User: What is the target?

Advisor: It is an acylphosphatase from an unclassified Elusimicrobiota bacterium, possibly just one domain of the protein. The structures and binding effects discussed here are a model's computed estimates, and none has been measured.

User: Here are the sequences.

Target: MRMHMLIKGKVQGVGYRFFTVQAANKMGLKGWVQNLPDGDVEAEVQGTEELISSFVNHLKKGHAWARVDSMQTEPLPEKSGESDFEIRG

Starting nanobody: QVQLVESGGGLVQAGGSLRLSCAASGRTSSILIMGWFRQAPGKEREFVAVVLVSSGDTDYAHSVKGRFTISRDNAKNTVYLQMNSLKPEDTAVYYCAVWPSRGLPWGFYYWGQGTQVTVSS

The two are predicted to dock like this:
Amino acid sequence: MRMHMLIKGKVQGVGYRFFTVQAANKMGLKGWVQNLPDGDVEAEVQGTEELISSFVNHLKKGHAWARVDSMQTEPLPEKSGESDFEIRG
Amino acid sequence: QVQLVESGGGLVQAGGSLRLSCAASGRTSSILIMGWFRQAPGKEREFVAVVLVSSGDTDYAHSVKGRFTISRDNAKNTVYLQMNSLKPEDTAVYYCAVWPSRGLPWGFYYWGQGTQVTVSS
């Protein structure tokens, strides 16, 4: 399963992308995370539905220095060939 | 497993510079992220800067971007914070933190004891 995520709130300049990488690595998930020019964070994540659900919950609740105001998720076609979870920008 | 020793704090005049160091020892092969946080009197601890060990990617708090630079010495497992154009509002205890590649969630697993930075006006 692959998921697109758009994360709004106080999520830039607080280490949130690095928190995202740690959570993905802990769960063995693939994909990427990046800052958007408007202050939002965007990600794509791939793994089992159960692990993605855990990942989303961690990103909402697990980072004390950020405030997540909303998180939009949409399913995507799976990709092959990803070996890790990266920071893109 | 990981011990952190900070150094380089002190008293400096506004506009001046300081360089903080944090040396990591112990089981350092699993370190994913190294970074700096700070806590001013009466305030919550706040994010300052981080570096991703594998890629060298960095991020900064908006209040320090352009003035502070985080860097890492790969050979010594040491992270630095170069602080330029210091302001009185930068006065705080600065904490080094490391986040391992496995096991624990975000929030930096290991903390140093902190080093005081005081910026006089």
């Amino acid at each position: 399963m692959r998921m697109h995520m758009l994360i709004k709130g106080k999520v830039q300049g607080v280490g949130y992308r690095f928190f995202t990488v740690q959570a993905a690595n802990k769960m063995g998930l693939k994909g990427w995370v990046q800052n958007l020019p408007d202050g939002d964070v965007e990600a794509e994540v791939q793994g089992t539905e159960e692990l993605i659900s855990s990942f989303v919950n961690h990103l909402k609740k697990g980072h004390a220095w950020a405030r997540v105001d909303s998180m939009q998720t949409e399913p995507l076609p799976e990709k092959s060939g990803e070996s890790d979870f990266e920071i893109r920008g | 497993q990981v011990q952190l020793v900070e150094s380089g704090g002190g008293l400096v005049q506004a506009g001046g510079s300081l360089r903080l160091s944090c040396a990591a020892s112990g089981r350092t092969s699993s370190i994913l992220i190294m970074g700096w946080f700070r806590q001013a009197p009466g305030k919550e601890r706040e994010f300052v800067a981080v570096v991703l060990v594998s890629s060298g990617d960095t991020d900064y708090a908006h209040s320090v971007k352009g003035r502070f630079t985080i860097s890492r010495d790969n050979a010594k497992n040491t992270v630095y914070l170069q602080m330029n154009s210091l302001k009185p509002e930068d006065t705080a205890v600065y904490y080094c933190a490391v986040w391992p590649s496995r096991g624990l969630p975000w929030g930096f697993y290991y903390w140093g004891q902190g080093t005081q930075v005081t910026v006089s006006s």

Where does the nanobody sit?

Advisor: It covers a target helix bearing Arg17, Phe18 and Gln22, plus nearby loops. Binder Ile33, Val50, Leu52 and Asp59 surround target Phe18, and Asp59 forms a salt bridge with target Arg17. In the binder's framework, Phe47 lies against target Gly13 to Gly15, and Phe37 against target Trp65. Numbering is sequential, not by an antibody scheme. All mutations are in the binder, and each mutant is compared with the parent, the best design so far.

User: CDR3 Pro100 grazes target Gln22. How does P100N stack up against the parent on predicted binding?

Advisor: Behind it. No reliable pose emerges, so contacts cannot explain the result. Losing proline's rigidity without keeping a nonpolar side chain may unsettle the loop.

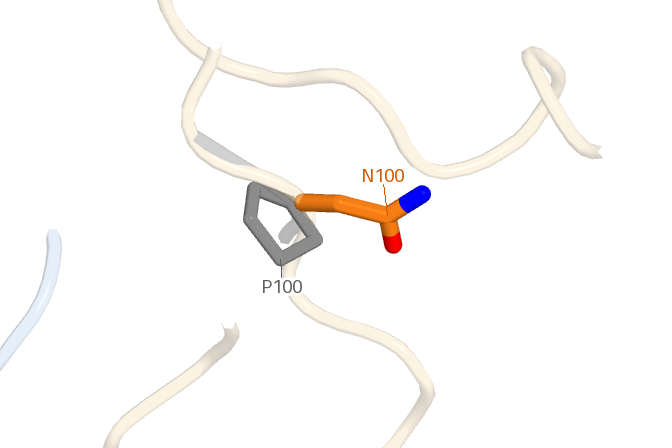
P100N on the parent's pose, with no target residue near enough to draw; close-ups show old side chains gray, new ones orange and target residues blue. Here and below, any dashes link polar atoms that lie close in one sampled model; the text goes by what most predictions agree on, which may be fewer bonds.

User: CDR2 Asp57 brushes target Phe18 and Ile87, and CDR3 Leu104 brushes target Lys26. How does predicted binding shift, if at all, with D57P+L104I?

Advisor: It shifts upward, and this becomes the parent. Pro57 keeps the light contacts, while Ile104 gains a backbone hydrogen bond to target Lys26. Proline may suit those nonpolar neighbors better than a carboxylate, though neither mutation is tested alone.

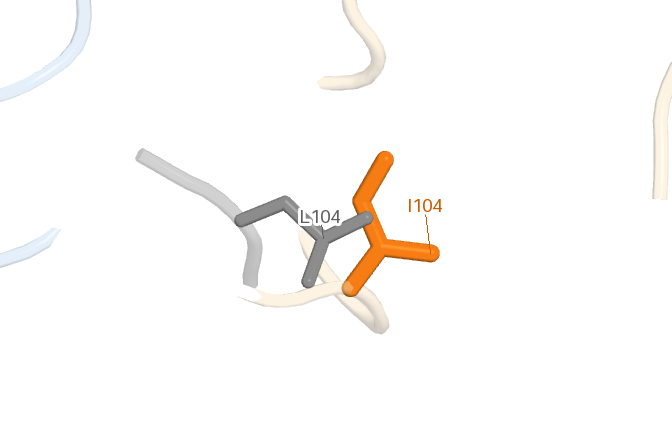
L104I, with no target residue near enough to draw.

User: CDR1 Ile33 rests on target Phe18, while CDR3 Ser101 and Gly107 have no consistent contacts. Is I33F+S101V+G107W likely to strengthen binding?

Advisor: No, it probably weakens it greatly. The pose is uncertain. Three larger side chains may crowd the interface, but none can be singled out.

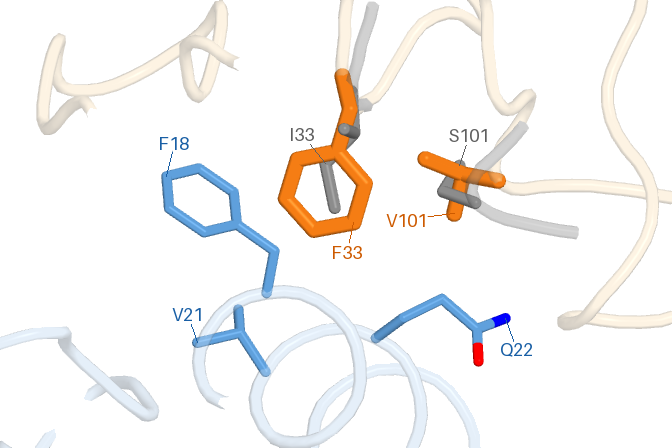
I33F and S101V with target Phe18, Val21 and Gln22.

User: CDR1 Leu32 lies against target Gln22. Does L32K strengthen predicted binding?

Advisor: No, modelled binding gets weaker. Lys32 finds no lasting partner, although binder Pro100 gains a backbone hydrogen bond to target Gln22. A flexible, charged side chain probably covers this helix less well than leucine.

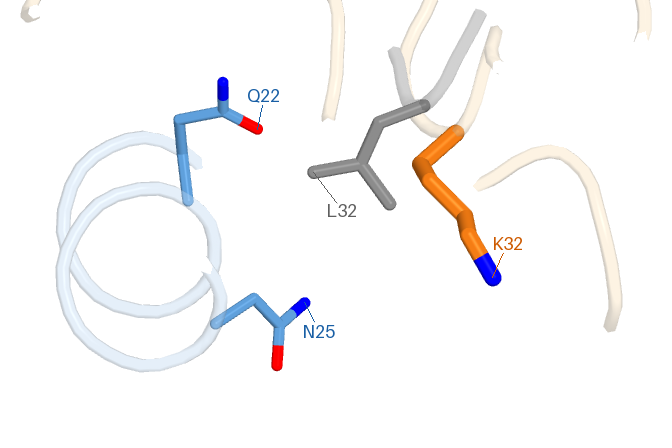
L32K with target Gln22 and Asn25.

User: CDR2 Thr58 skims target Arg17 and Phe18. In CDR3, Trp99 presses on target Gln22 and Pro100 has no regular contact. Is binding expected to get worse or better with T58V+W99S+P100L?

Advisor: Better, most likely, so all three carry forward. Val58 keeps its light contacts and Ser99 only grazes target Gln22. Leu100 and binder Gly107 make backbone hydrogen bonds to Gln22, as binder Gly103 and Pro105 do to target Lys26. Binder Ile104 loses its bond, and Tyr109 leaves target Trp65. Removing bulk and rigidity may let CDR3 settle along the helix, but the credit is shared.

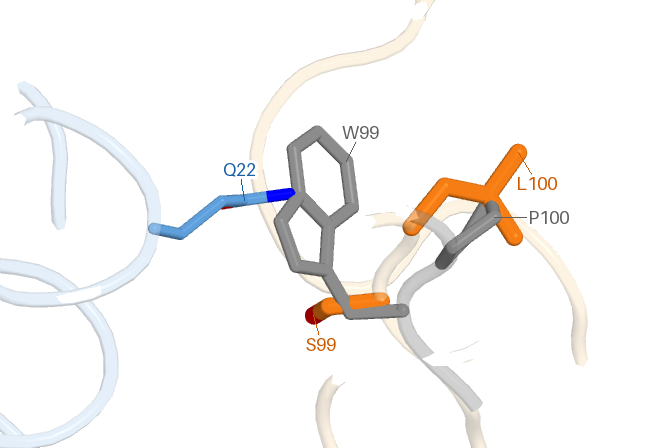
W99S and P100L with target Gln22.

User: Pro57 now packs against target Phe18 and Ile87, Val58 skims target Arg17 and Phe18, and Gly107 bonds to target Gln22. How does P57A+V58I+G107A compare in the predictions?

Advisor: Far behind. Ile58 gains a backbone hydrogen bond to target Arg17, but Ala57 loses Phe18 and Ala107 loses the Gln22 bond. Binder Gly103 and Pro105 also release target Lys26. New contacts elsewhere apparently cannot make up for a disturbed CDR3.

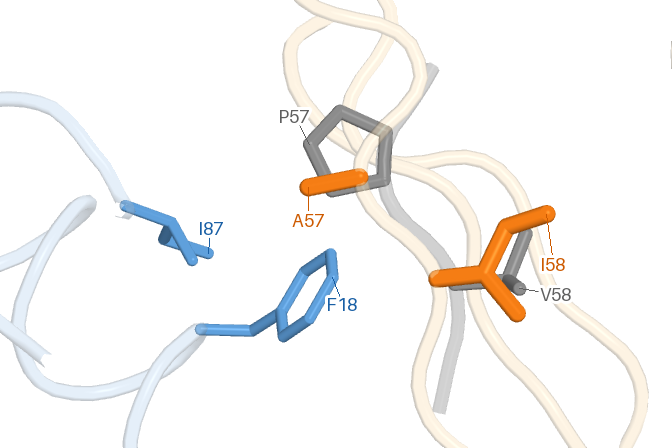
P57A and V58I with target Phe18 and Ile87.

User: In CDR3, Ser101 brushes target Asn25 and Lys26, while Arg102 and Gly103 form backbone hydrogen bonds with Lys26. Does predicted binding shift with S101D+R102S+G103L?

Advisor: It shifts sharply downward. Leu103 packs on target Lys26, but both bonds disappear, as does binder Pro105's. Binder Trp106 moves from target Ala23 and Lys26 toward Phe19, Gln22 and His63. Loop shape seems to matter more than placing an acid near the lysine.

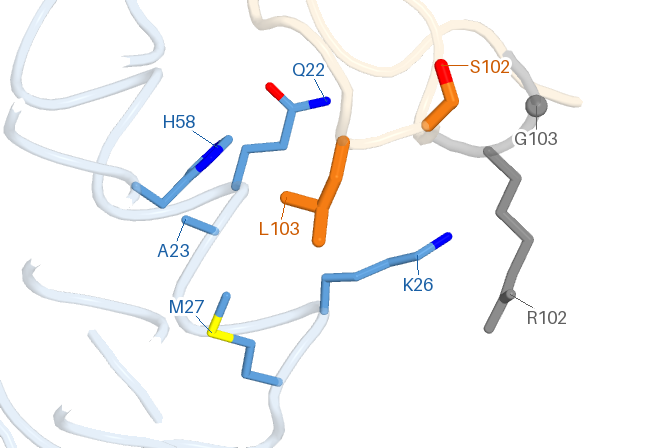
G103L and R102S, with the parent laid onto the new pose, near target Gln22, Ala23, Lys26, Met27 and His58.

User: Leu100 has a backbone hydrogen bond with target Gln22. Is L100I likely to strengthen binding?

Advisor: No, it probably weakens it a great deal. The bond survives, so the contacts leave this unexplained. Isoleucine branches closer to the backbone and might strain the loop.

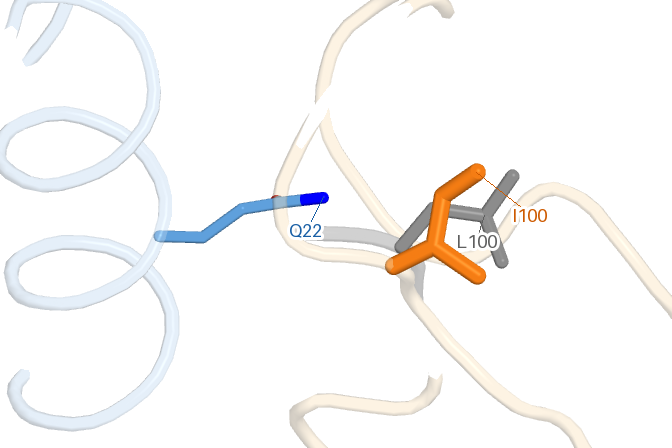
L100I with target Gln22.

User: CDR2 Leu52 and Pro57 both touch target Phe18, Pro57 also meets target Ile87, and Leu100 bonds to target Gln22. Does L52F+P57R+L100F strengthen modelled binding?

Advisor: No, predicted binding gets much weaker, with no dependable pose. Extra bulk or a positive charge near target Arg17 could be responsible.

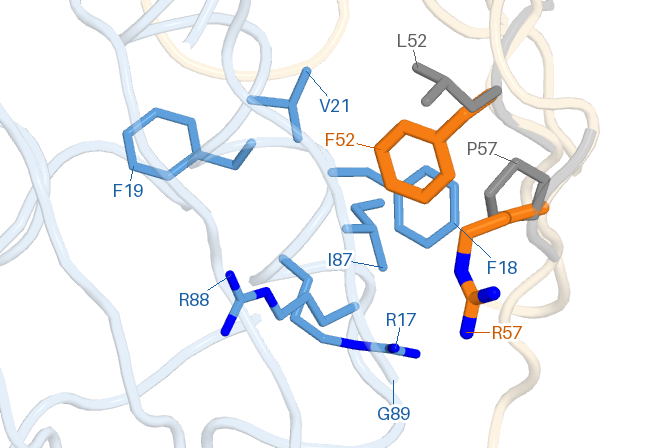
L52F and P57R on the parent's pose, near target Arg17, Phe18 and Ile87.

User: Val58 only skims target Arg17 and Phe18. Is predicted binding worse or better with V58A?

Advisor: Worse, most likely. Ala58 makes the same faint contacts, so they offer no explanation. Valine may help support CDR2's shape.

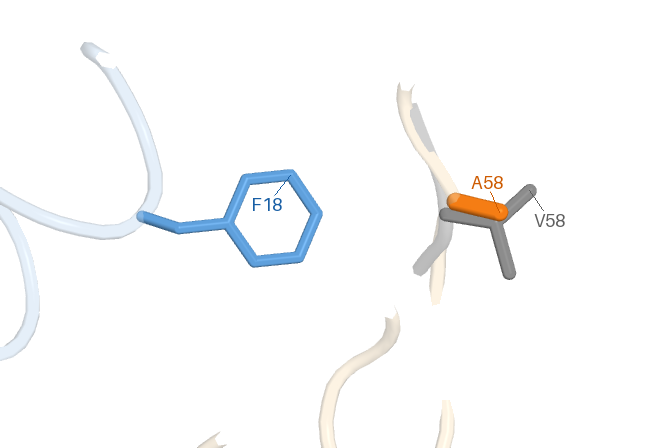
V58A with target Phe18.

User: CDR3 Phe108 lightly touches target His63 and Trp65. Where does F108L stand against the parent on predicted binding?

Advisor: Well behind it. Leu108 grazes target Gln22 instead, and binder Ser99 gains a hydrogen bond to that glutamine. The aromatic ring may brace CDR3, giving it more value than its light contacts suggest.

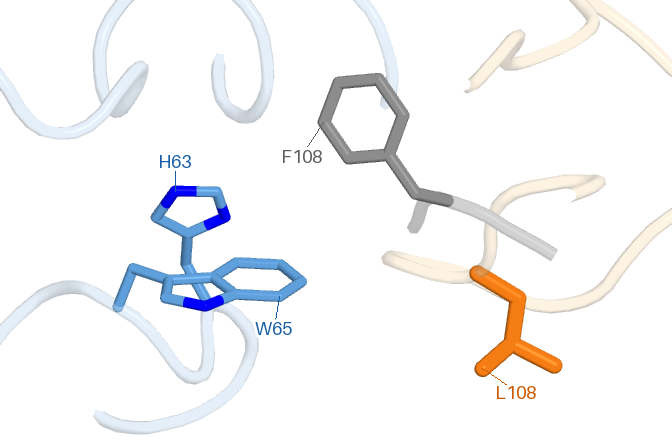
F108L with target His63 and Trp65.

User: With Leu100 bonded to target Gln22 and Phe108 near target His63 and Trp65, how does L100I+F108L shift expected binding?

Advisor: Steeply downward. Both new residues merely brush target Gln22. Binder Ser99 again bonds to it, but binder Pro105 loses its bond to target Lys26. Neither mutation rescues the other.

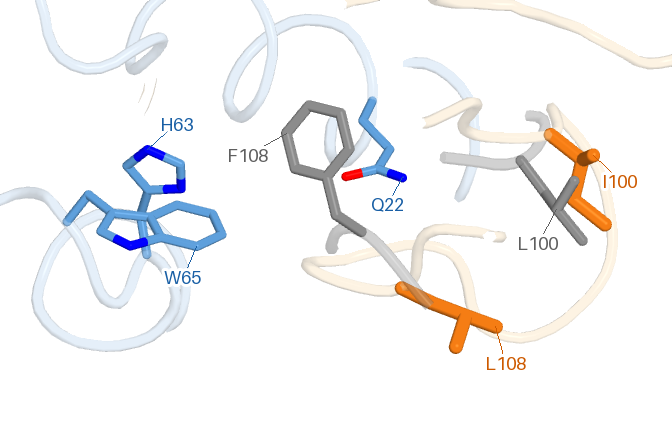
L100I and F108L with target Gln22, His63 and Trp65.

User: CDR3 Gly107 makes a backbone hydrogen bond to target Gln22. Is G107N likely to strengthen binding?

Advisor: No, it probably weakens it severely. Asn107 holds no consistent contact. Binder Gly103 loses its bond to target Lys26 and binder Arg45 its bond to target Trp65, despite gains elsewhere. Glycine's small size or backbone freedom probably lets the loop sit close.

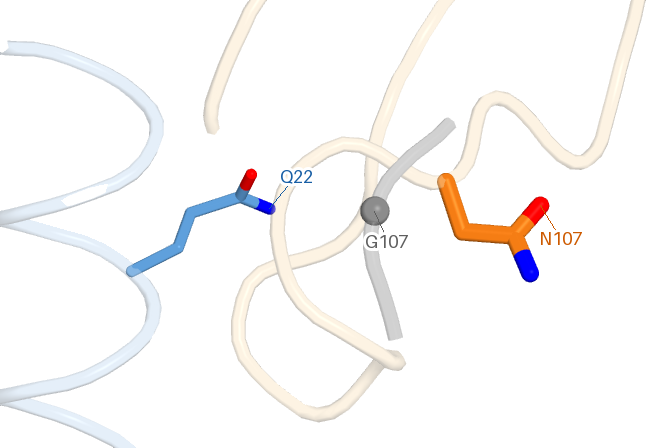
G107N with target Gln22.

User: Ser99 just grazes target Gln22. Does S99G strengthen predicted binding?

Advisor: Yes, it strengthens binding in the model and becomes the parent. Gly99 still only grazes Gln22, so no new contact explains the gain. Added room or flexibility may ease CDR3 into place.

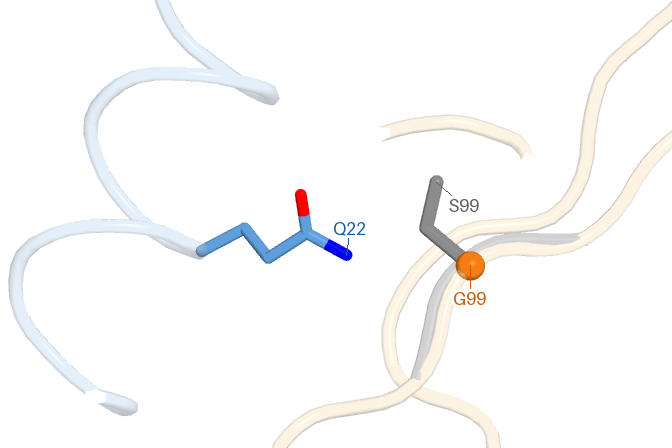
S99G with target Gln22.

User: Arg102 and Gly107 make backbone hydrogen bonds to target Lys26 and Gln22, respectively. Should binding get worse or better with R102W+G107L?

Advisor: Much worse, most likely. Both bonds vanish, and binder Pro105 trades its bond to target Lys26 for packing on target Phe19 and Gln22. The larger side chains appear to displace the loop.

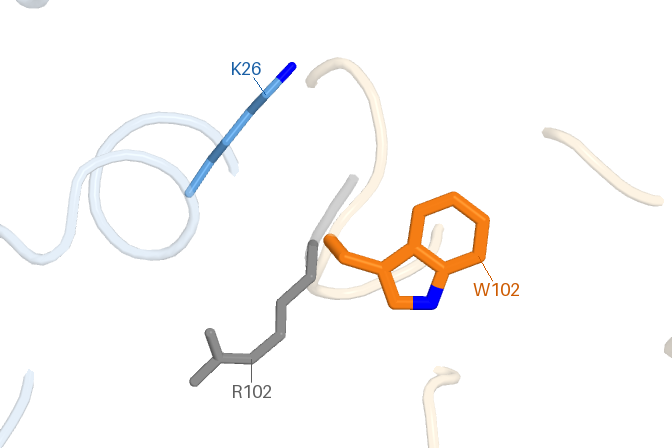
R102W with target Lys26.

User: In this parent, Ile33 rests on target Phe18, Ser101 brushes target Asn25 and Lys26, and Gly107 bonds to target Gln22. How does I33F+S101V+G107W stack up here?

Advisor: It is predicted to fall behind. Phe33 adds target Gln22, Val101 keeps the light contacts, and Trp107 exchanges its bond for packing on target Phe19 and His58. Binder Arg102, Phe47 and Pro57 lose contacts, which may outweigh the new packing.

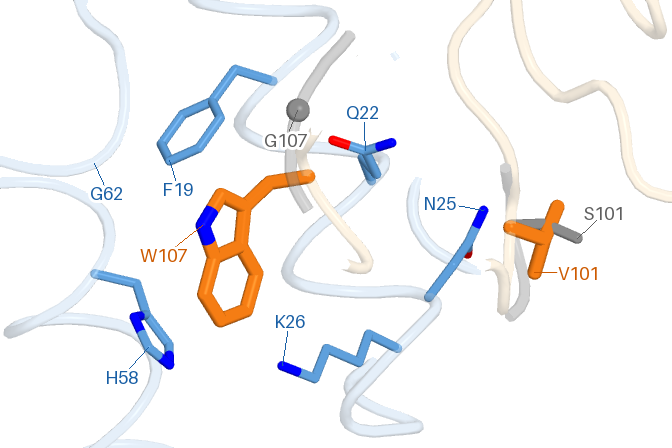
G107W and S101V with target Phe19, Gln22, Asn25, Lys26 and His58.

User: From those same contacts, Ser101 by target Asn25 and Lys26 and Gly107 at target Gln22, how does S101V+G107W shift predicted binding?

Advisor: Strongly downward. Val101 packs on target Asn25, and Trp107 keeps the bond while meeting target Gly15, Phe19, His63 and Trp65. Yet binder Leu32, Phe47 and Trp106 lose packing, suggesting that the tryptophan displaces other residues. Phe33 seems to soften the damage from this pair.

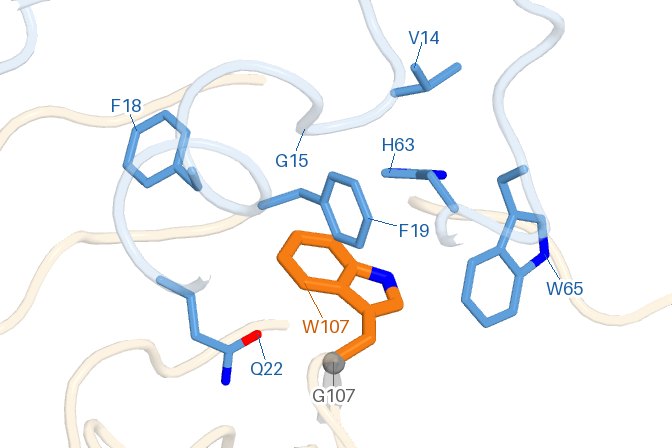
G107W with target Gly15, Phe19, Gln22, His63 and Trp65.

User: CDR2 Val50 sits against target Phe18, and Ser101 brushes target Asn25 and Lys26. Is V50I+S101V likely to strengthen binding?

Advisor: No, it probably weakens it. Ile50 stays on Phe18 and Val101 packs on Asn25, but binder Pro105 loses its bond to Lys26. Either larger side chain could be nudging the fit.

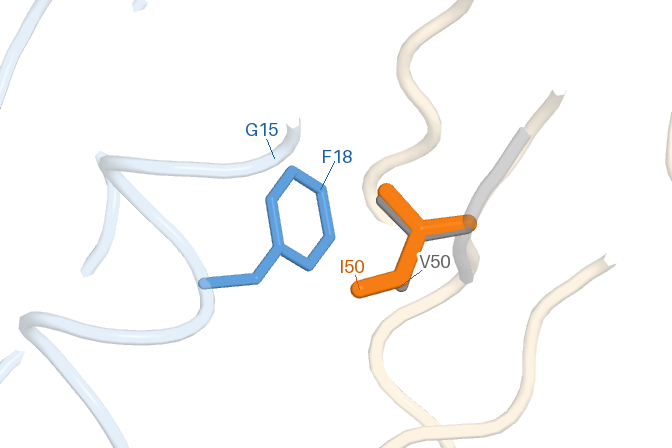
V50I with target Gly15 and Phe18.

User: Val58 skims target Arg17 and Phe18, while Leu100 and Arg102 bond to target Gln22 and Lys26. Does V58L+L100M+R102K strengthen modelled binding?

Advisor: No, predicted binding gets far weaker. These mutations are chemically conservative, but no convincing pose remains to show which one matters.

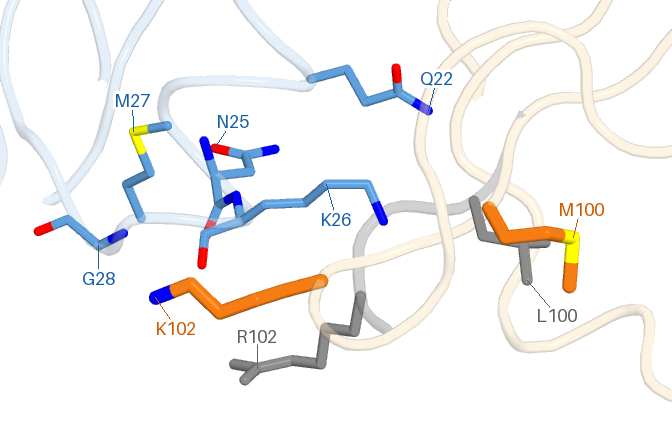
L100M and R102K on the parent's pose, near target Gln22, Asn25 and Lys26.

User: Which design is best overall?

Advisor: The one carrying D57P+T58V+W99G+P100L+L104I. It is predicted to bind far better than the start, with a confidently modelled interface.

Final nanobody: QVQLVESGGGLVQAGGSLRLSCAASGRTSSILIMGWFRQAPGKEREFVAVVLVSSGPVDYAHSVKGRFTISRDNAKNTVYLQMNSLKPEDTAVYYCAVGLSRGIPWGFYYWGQGTQVTVSS

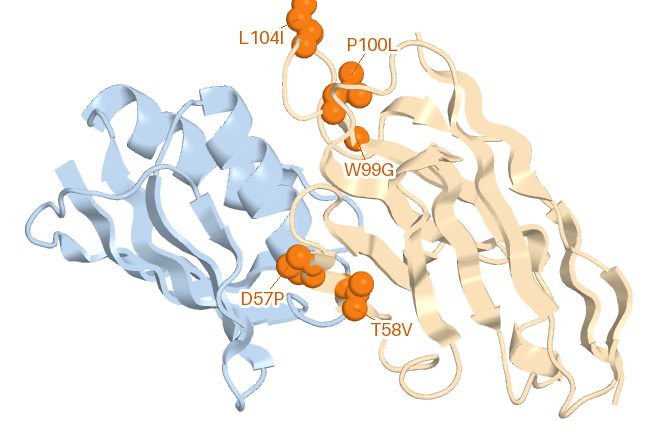
The final complex, with the target pale blue, the binder pale orange and side chains that differ from the start as orange spheres.

User: What does this target want from a binder?

Advisor: The predictions favor modest nonpolar side chains around target Phe18, supplied by binder Ile33, Val50, Leu52 and Pro57, with Asp59 pairing with target Arg17. Binder Leu32 covers target Val21 and Gln22. Framework aromatics Phe37, Phe47 and Trp111 meet target Trp65, and Phe47 also covers the target's Gly13 to Gly15 loop.

They also favor a CDR3 that engages the helix through backbone hydrogen bonds, from Leu100 and Gly107 to target Gln22, and from Arg102, Gly103 and Pro105 to target Lys26. Binder Trp106 packs against target Ala23, Lys26, Met27 and His58. Glycine at binder positions 99 and 107, valine at 58, leucine at 100 and phenylalanine at 108 appear to support this fit.

They disfavor lysine at 32, alanine at 58, isoleucine at 100, leucine at 108, and every side chain tried at 107, though only asparagine is tested there alone. Extra packing that disturbs CDR3's hydrogen bonds tends to lower predicted binding.